An antibody Fv against a bacterial acylphosphatase

An arginine at the very end of the target chain was the most distinctive residue of this site, lying between a pair of glutamates from the antibody. The target was a bacterial acylphosphatase, an enzyme that hydrolyses acyl phosphates, and the binder was an antibody Fv. Every structure and verdict below was computed, and none was checked by experiment.

Target sequence: MKKHFKIKITGRVQGVWYRGSMQKKARQLGLSGFVRNETDGSVYAEAEGEEGKIKELVEWCRHGPELAKVEKVEVQEGAICEYMSFDILR

Starting Fv: VH: QVQLQESGAELMKPGASVKLSCKTSGYTLKTHPMEWLKQRPGHGLEWVGEIFPKFGIIKYNEKFKGRATFTADTSSNMAYMQLSSLTTEDSAIYYCARTENGIFQFIDYWGQGTSVTVSS VL: DIVMTQSPSSLSVSAGEKVTLSCKSSQSVTEYPDGANYLAWYQQKPGQAPKLLIYGADIRESGVPDRFTGSGSGTDFTLTISSVQAEDLAVYYCQNDFSGPLTFGAGTKLELK

Predicted complex (target, then binder):
């Protein structure tokens, strides 16, 4: 039932409010985890919760906020960490 | 009131290891990132790395990777930095510092600093 | 890593003068379209730990006198002290909180004549 996914978003995805928008979406879906900017210009996230809701989040990630230009979304299942909220990190 | 209390000054020999502590109060250590920073006389601030217990995240500045180790005991609100294979270049003041866990990720509280002196 | 460049490296002024400190980042630290700026300023008085002054480029931390004003966006930021006082003797650092390792400028040392 509860799943954990690691998500890497590549493209023009930094400086376009991706992290803030993803936090809002993840919280609306009842998911926990975090999202951060990576030094290679990508956005990295981990999402934990109901699998169907994580899949909804991943579909949102393929488009992102209005100013984003997403080129690739890579997803990998990970171990449950029991995260309690969805936070922005740097 | 948030406070970060660091351990006392350390006098060390080259090649030794030192373990610095940071006791937190006024908040739950687990809920915020803890930064470690180095400041040598006449130099600016250098990031050693961070630990964020809530997410099990530990990041090290590449300059210190393999020599620095961060741990946290969240039940006692204690964070630790161990630095091994000391050289005279490690003589500095070391700070623990808390990063705000919100939209902005600035340092909002600093420890008083721990002086480490490495001399042969 | 985002490189932060501060100027001048030091500055000597009389009490009551206005000073402006510059901080430039090697890449934009601004989120669009809202214009949020991921830039903080710290003050370090002699013998003390640094203290937060300003975050979000222009938001003053609680308890910081209103003579301290931050501004800027993108890659160019300033800290202005409208009327320098004796207790403002310090080194001032800017810092990015946009991505990656924490990076600080080399600091601007403010001295009073």
């Amino acid at each position: 039932m509860k799943k954990h996914f690691k998500i890497k978003i590549t493209g023009r995805v930094q400086g376009v409010w991706y992290r803030g928008s993803m936090q809002k979406k993840a919280r609306q879906l009842g998911l926990s985890g975090f999202v951060r900017n990576e030094t290679d210009g990508s956005v990295y996230a981990e999402a934990e919760g109901e699998e169907g809701k994580i899949k909804e989040l991943v579909e949102w990630c393929r488009h992102g906020p209005e100013l984003a230009k997403v080129e690739k979304v890579e997803v990998q299942e990970g171990a449950i960490c029991e995260y309690m909220s969805f936070d922005i990190l740097r | 009131q948030v406070q970060l209390q660091e351990s006392g000054a350390e006098l060390m020999k080259p090649g030794a290891s030192v373990k610095l502590s940071c006791k937190t109060s006024g908040y739950t250590l687990k809920t915020h990132p803890m930064e470690w920073l180095k400041q040598r006389p006449g130099h600016g601030l250098e990031w050693v790395g961070e630990i964020f217990p809530k997410f099990g995240i530990i990041k090290y500045n590449e300059k210190f990777k393999g020599r620095a180790t961060f741990t946290a005991d969240t039940s006692s609100n204690m964070a630790y930095m161990q630095l091994s294979s000391l050289t005279t270049e490690d003589s500095a003041i070391y700070y623990c510092a808390r990063t705000e866990n919100g939209i902005f990720q600035f340092i909002d509280y600093w420890g008083q600093g721990t002086s480490v002196t490495v001399s042969s | 890593d985002i490189v932060m460049t501060q100027s001048p490296s030091s500055l000597s002024v009389s009490a009551g003068e206005k000073v402006t400190l510059s901080c430039k980042s090697s890449q934009s630290v601004t989120e669009y379209p809202d214009g949020a700026n991921y830039l903080a300023w710290y003050q370090q008085k002699p013998g003390q730990a640094p203290k937060l002054l300003i975050y979000g480029a222009d938001i003053r931390e609680s308890g910081v006198p209103d003579r301290f004003t931050g501004s800027g966006s993108g890659t160019d930021f300033t800290l202005t002290i409208s009327s320098v006082q004796a207790e403002d003797l310090a080194v001032y650092y800017c810092q990015n909180d946009f991505s990656g390792p924490l990076t600080f400028g080399a600091g601007t040392k403010l001295e009073l004549k």

Heavy- and light-chain residues carry the prefixes H: and L:, target residues carry none, and numbering runs sequentially along each chain. In the starting model, H:Glu35 and H:Glu50 formed salt bridges with the terminal Arg90. CDR-H2 lay against Phe34, Asp87 and Leu89, while the light chain met the loop from Gln14 to Trp17 and the helical residue Arg19. Each mutant was compared with its parent, the best design up to that point.

Mutant 1. Changing L:Glu31 to Thr in CDR-L1 made binding far less likely, by the model. The glutamate had packed against Gly15 and Trp17, hydrogen-bonded to the backbone of Val16 and Trp17, and formed a salt bridge with Arg19. The mutant could not be placed reliably on the target. Threonine, short and uncharged, probably could not stand in for a carboxylate among backbone NH groups and an arginine.

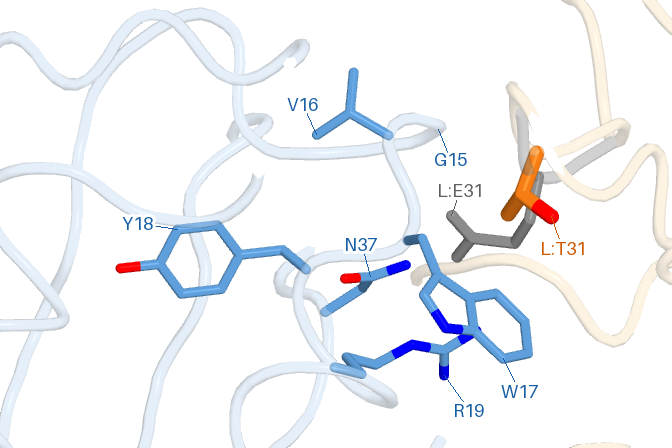
L:Glu31 to Thr near Gly15, Val16, Trp17 and Arg19, with the old side chain gray, the new one orange and target residues blue. In every panel, a dashed line is a polar contact in that particular model; some don't hold up in repeat predictions, and the text doesn't count them.

Mutant 2. With L:Gly100 changed to Leu in CDR-L3, the Fv was predicted to bind far worse. The glycine backbone had hydrogen-bonded to Arg90, and no dependable complex emerged for the mutant. Leucine may have crowded the site or disfavored a loop shape open to glycine.

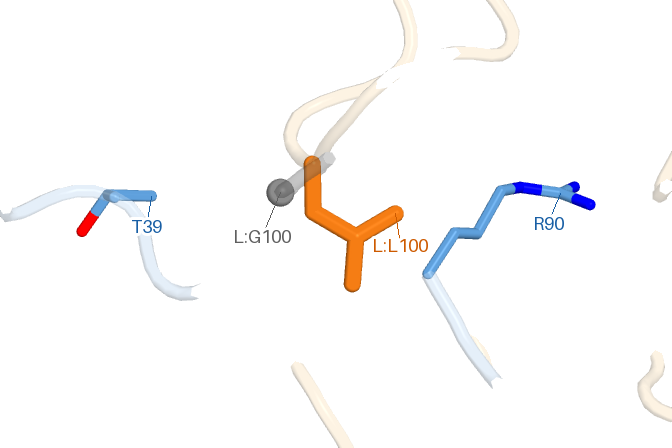
L:Gly100 to Leu, shown with Thr39 and Arg90.

Mutant 3. The substitution of H:Phe55 to Tyr in CDR-H2 left predicted binding about the same. Both rings packed against Gly33, Phe34, Tyr83, Asp87 and Leu89, and tyrosine added hydrogen bonds to Asp87 and the Gly33 backbone. These may only have repaid the cost of taking a hydroxyl out of water. The parent was retained.

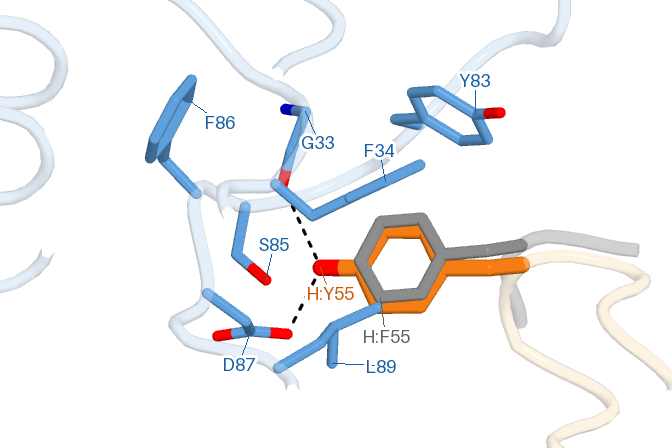
H:Phe55 to Tyr among Gly33, Phe34, Tyr83, Asp87 and Leu89.

Mutant 4. Shortening L:Leu102 to Val in CDR-L3 outperformed the parent in silico. Leucine had packed against Arg90, whereas valine only grazed it, so added contact could not explain the gain. Perhaps the smaller side chain left the arginine more room to settle among its polar partners. This mutant became the parent.

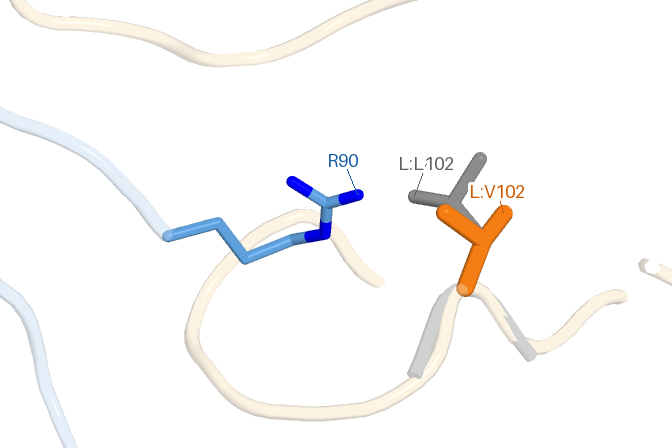
L:Leu102 to Val beside Arg90.

Mutant 5. Changing L:Glu31 to Asp gave an Fv that was predicted to bind better. Aspartate made the same contacts as glutamate in this parent: hydrogen bonds to the backbone of Gly15, Val16 and Trp17, packing against Gly15 and Trp17, and the salt bridge with Arg19. With one less methylene, it may have held the carboxylate in place at a lower cost in flexibility. The substitution was carried forward alongside L:Val102.

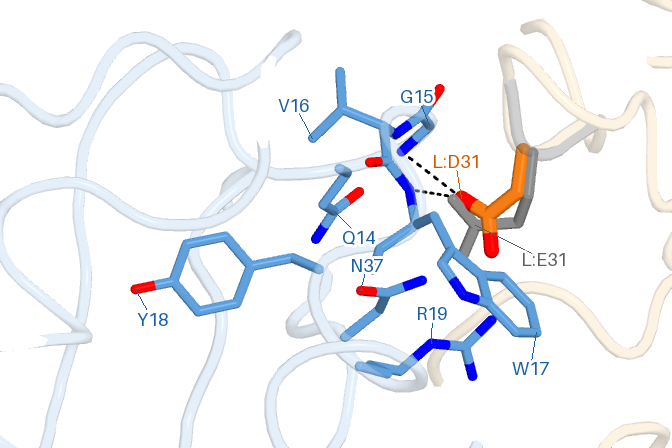
L:Glu31 to Asp, shown with Gly15, Val16, Trp17 and Arg19.

Mutant 6. The change of L:Asp31 to Asn underperformed by a wide margin in silico, and no trustworthy binding geometry was found. Asparagine is nearly the same size as aspartate, but it lacks the charge that paired with Arg19 and replaces an acceptor oxygen with a donor NH2. Since both acids were accepted here and both neutral residues were not, the negative charge seemed to be what this loop required.

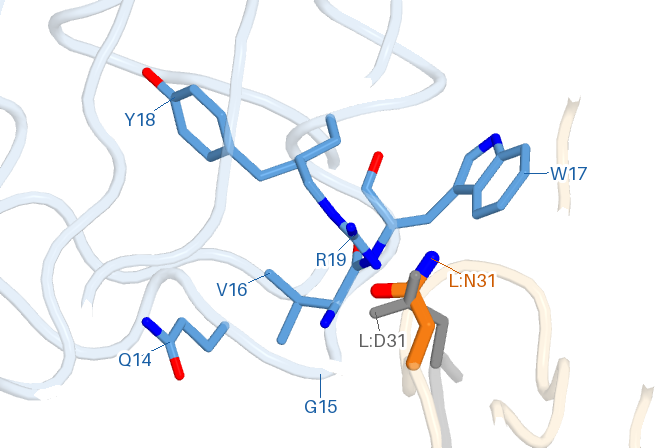
L:Asp31 to Asn, laid onto the parent's pose, with the Gln14 to Arg19 segment.

Mutant 7. Enlarging L:Ala36 to Phe in CDR-L1 made binding neither more nor less likely, by the model. Alanine had only brushed Trp17, while phenylalanine packed against it. There was evidently room for a ring, but the extra contact brought no clear benefit, and alanine stayed.

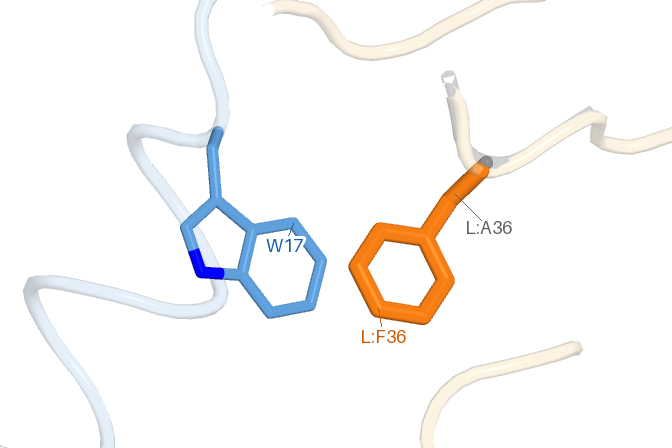
L:Ala36 to Phe next to Trp17.

Mutant 8. Combining H:Lys54 to His, H:Phe55 to Glu and H:Ile57 to Tyr in CDR-H2 led to much worse predicted binding. Histidine rested against Met84, giving up the lysine's hydrogen bond to Ser85 and salt bridge with Asp87. Glutamate hydrogen-bonded to Ser85 and the Met84 backbone, but kept only Tyr83 of the ring's packing partners and brought a negative charge near Asp87. Tyrosine preserved the Phe34 contact, reached Leu89, and hydrogen-bonded to Arg36 and the Arg90 backbone. Elsewhere, L:Asp97 gained a salt bridge with Arg90, while H:Gln105 stopped packing against it. Charge repulsion and lost packing plausibly outweighed the new bonds, although no substitution could be singled out.

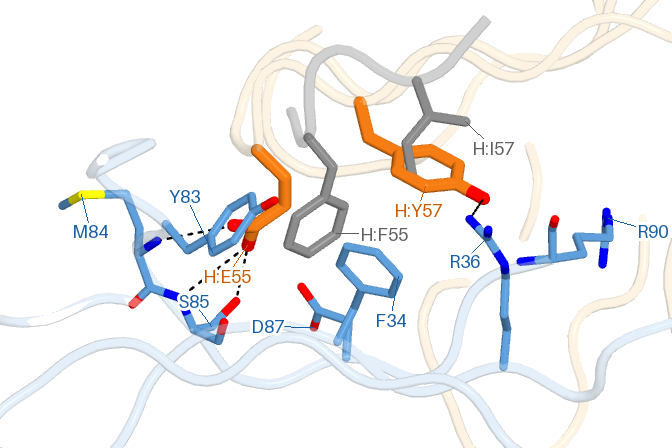
H:Phe55 to Glu and H:Ile57 to Tyr, with Phe34, Arg36, Tyr83, Met84, Ser85, Asp87 and Arg90.

Mutant 9. Together, H:Thr99 to Gly, L:Pro33 to Arg and L:Pro101 to Gly left the Fv far less likely to bind, by the model. In the parent, the CDR-H3 threonine had hydrogen-bonded to Arg90, the CDR-L1 proline had packed against Leu67, and the CDR-L3 proline against Thr39. The mutant's position on the target was uncertain. Removing prolines and adding glycines may have loosened the loops, besides costing those contacts.

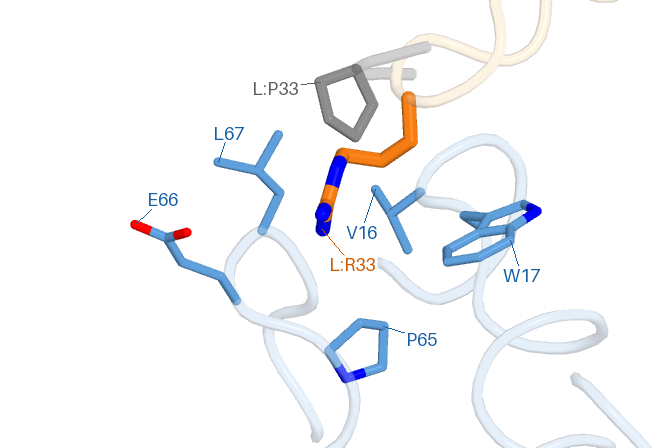
L:Pro33 to Arg, shown with Val16, Trp17, Pro65, Glu66 and Leu67.

Mutant 10. An Fv carrying H:Gly102 to Arg, L:Tyr32 to Trp and L:Tyr38 to Lys greatly underperformed in silico. L:Tyr32 had made a main-chain hydrogen bond with the Gly15 backbone. The other positions had made only glancing contact, H:Gly102 with Ile88 and L:Tyr38 with Trp17 and Arg19. No convincing complex was obtained. Added bulk or a positive charge near Arg19 could have been responsible, but the effects could not be separated.

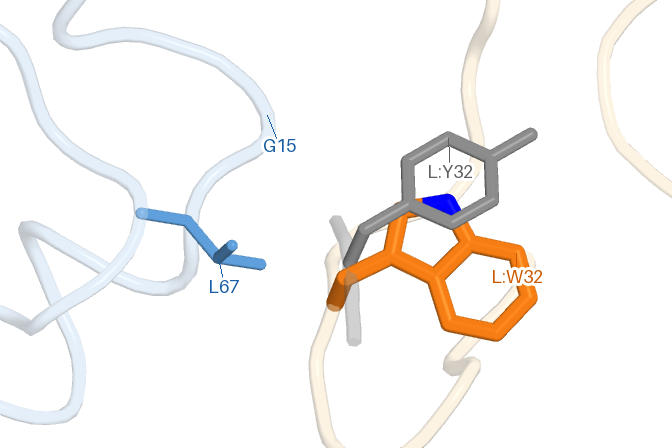
L:Tyr32 to Trp, shown with Gly15 and Leu67.

Mutant 11. Predicted binding became far worse on changing L:Phe98 to Thr in CDR-L3. Phenylalanine had packed against Gln14 and Gly15 while its backbone hydrogen-bonded to Arg19 and Asn37. The mutant could not be positioned with confidence. Threonine could in principle make the same backbone bonds, which pointed to the missing ring as the likely cause.

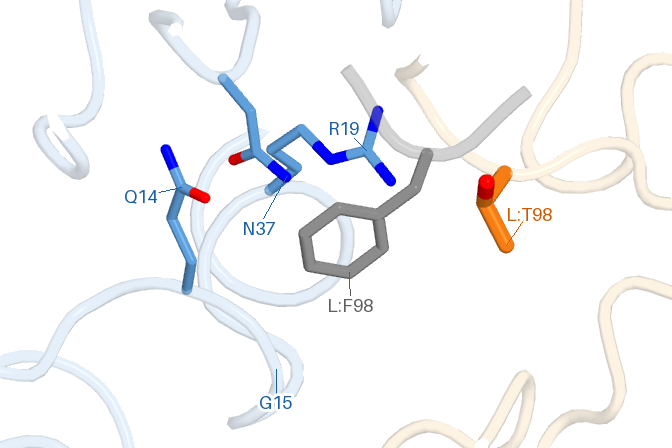
L:Phe98 to Thr among Gln14, Gly15, Arg19 and Asn37.

Mutant 12. By the model, L:Thr30 to Lys in CDR-L1 made the Fv much less likely to bind. Threonine had scarcely reached Gly15, yet the mutant yielded no reliable complex, so direct contacts did not account for the result. Lysine might have disturbed the loop or drawn the neighboring L:Asp31 away from the target.

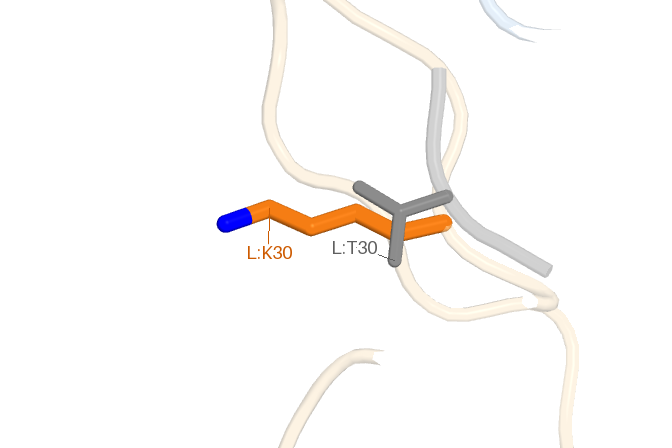
L:Thr30 to Lys, with no target residue near enough to be drawn.

Mutant 13. The combination of H:Lys54 to Leu, H:Phe55 to His and H:Ile57 to Val was predicted to bind worse than the parent. Leucine traded the bonds to Ser85 and Asp87 for packing against Met84. Histidine still lay against Gly33, Phe34 and Tyr83 and hydrogen-bonded to Asp87, but lost Leu89, which valine now touched along with Phe34. The salt bridge between L:Asp31 and Arg19 also disappeared. As in mutant 8, losing the lysine may have contributed, though it was never replaced alone.

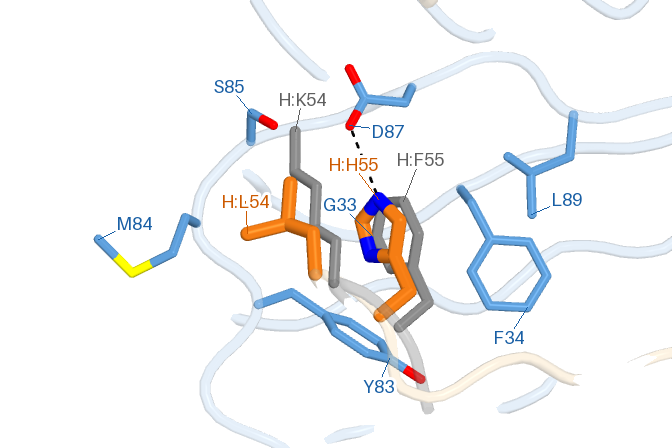
H:Phe55 to His and H:Lys54 to Leu, with Gly33, Phe34, Tyr83, Met84, Ser85, Asp87 and Leu89.

Mutant 14. Joining H:Phe55 to Tyr with L:Asp34 to Tyr and L:Ser99 to Leu outperformed the parent in silico. H:Tyr55 again kept the ring's packing and hydrogen-bonded to Gly33 and Asp87. In CDR-L1, L:Tyr34 packed against Trp17, where aspartate had made no lasting contact. In CDR-L3, L:Leu99 extended the serine's contact with Asn37 to Thr39. Packing also appeared between H:Asn101 and Asp87 and between L:Ala36 and Trp17. Because H:Tyr55 alone had been neutral in an earlier parent, the light-chain substitutions were the likelier source of the gain, though neither was isolated. All three were carried forward.

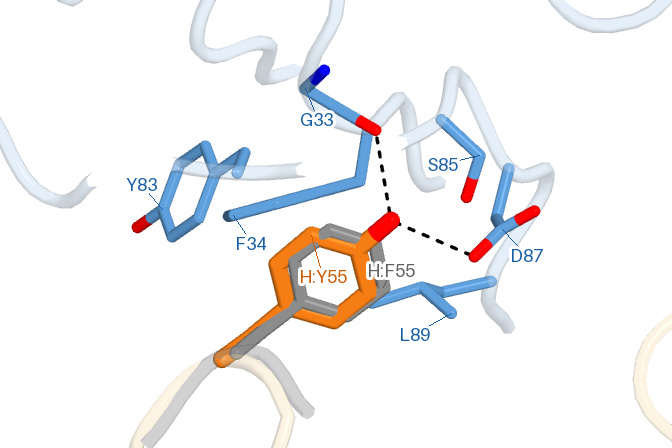
H:Phe55 to Tyr, shown with Gly33, Phe34, Tyr83, Ser85, Asp87 and Leu89.

Mutant 15. Changing H:Asn101 to Arg in CDR-H3 performed on a par with the parent in silico. A salt bridge with Asp87 replaced the asparagine's hydrogen bond and packing there. Asp87 was already paired with H:Lys54, so another positive partner may have added little. Asparagine was kept.

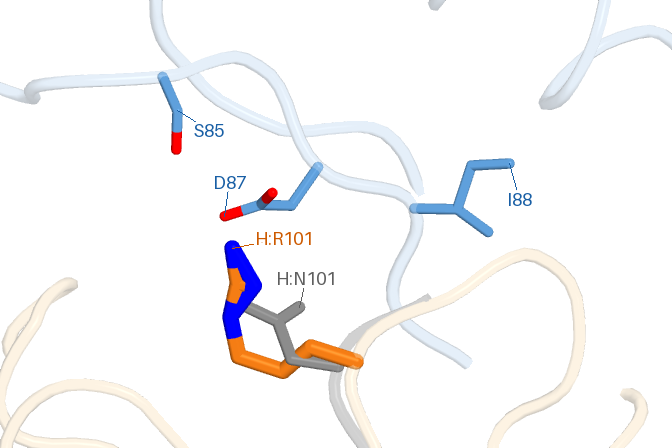
H:Asn101 to Arg near Ser85, Asp87 and Ile88.

The best design was mutant 14, which differed from the start by H:Tyr55, L:Asp31, L:Tyr34, L:Leu99 and L:Val102. It was predicted to bind far better than the starting Fv, and its interface was modelled with confidence.

Final Fv: VH: QVQLQESGAELMKPGASVKLSCKTSGYTLKTHPMEWLKQRPGHGLEWVGEIFPKYGIIKYNEKFKGRATFTADTSSNMAYMQLSSLTTEDSAIYYCARTENGIFQFIDYWGQGTSVTVSS VL: DIVMTQSPSSLSVSAGEKVTLSCKSSQSVTDYPYGANYLAWYQQKPGQAPKLLIYGADIRESGVPDRFTGSGSGTDFTLTISSVQAEDLAVYYCQNDFLGPVTFGAGTKLELK

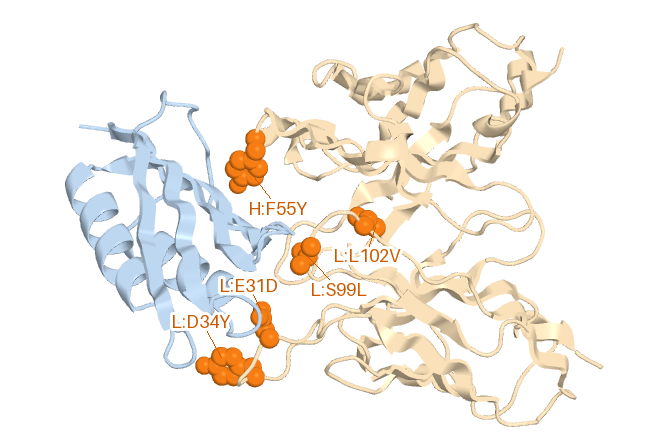
The final complex, with the target pale blue, the Fv pale orange and side chains that differ from the start as orange spheres.

The predictions favored a carboxylate at L:31, preferably aspartate, facing Arg19 and the backbone from Gly15 to Trp17, with the ring of L:Phe98 against Gln14 and Gly15. Around Arg90, they favored glycine at L:100 and valine over leucine at L:102; H:Glu35 and H:Glu50 supplied salt bridges but were never varied. The patch around Phe34 and Leu89 suited phenylalanine or tyrosine at H:55, while Asp87 was served by H:Lys54 and either asparagine or arginine at H:101. Packing by L:Tyr34 on Trp17 and L:Leu99 on Asn37 and Thr39 was favored as part of a combination.

The predictions argued against a neutral residue at L:31, lysine at L:30, loss of the ring at L:98 and bulk at L:100. Less specifically, they disfavored the combinations that removed H:Lys54, put an acid beside Asp87, or replaced the light-chain prolines or tyrosines at the interface. An extra hydrogen bond, salt bridge or ring contact was not by itself enough to improve predicted binding.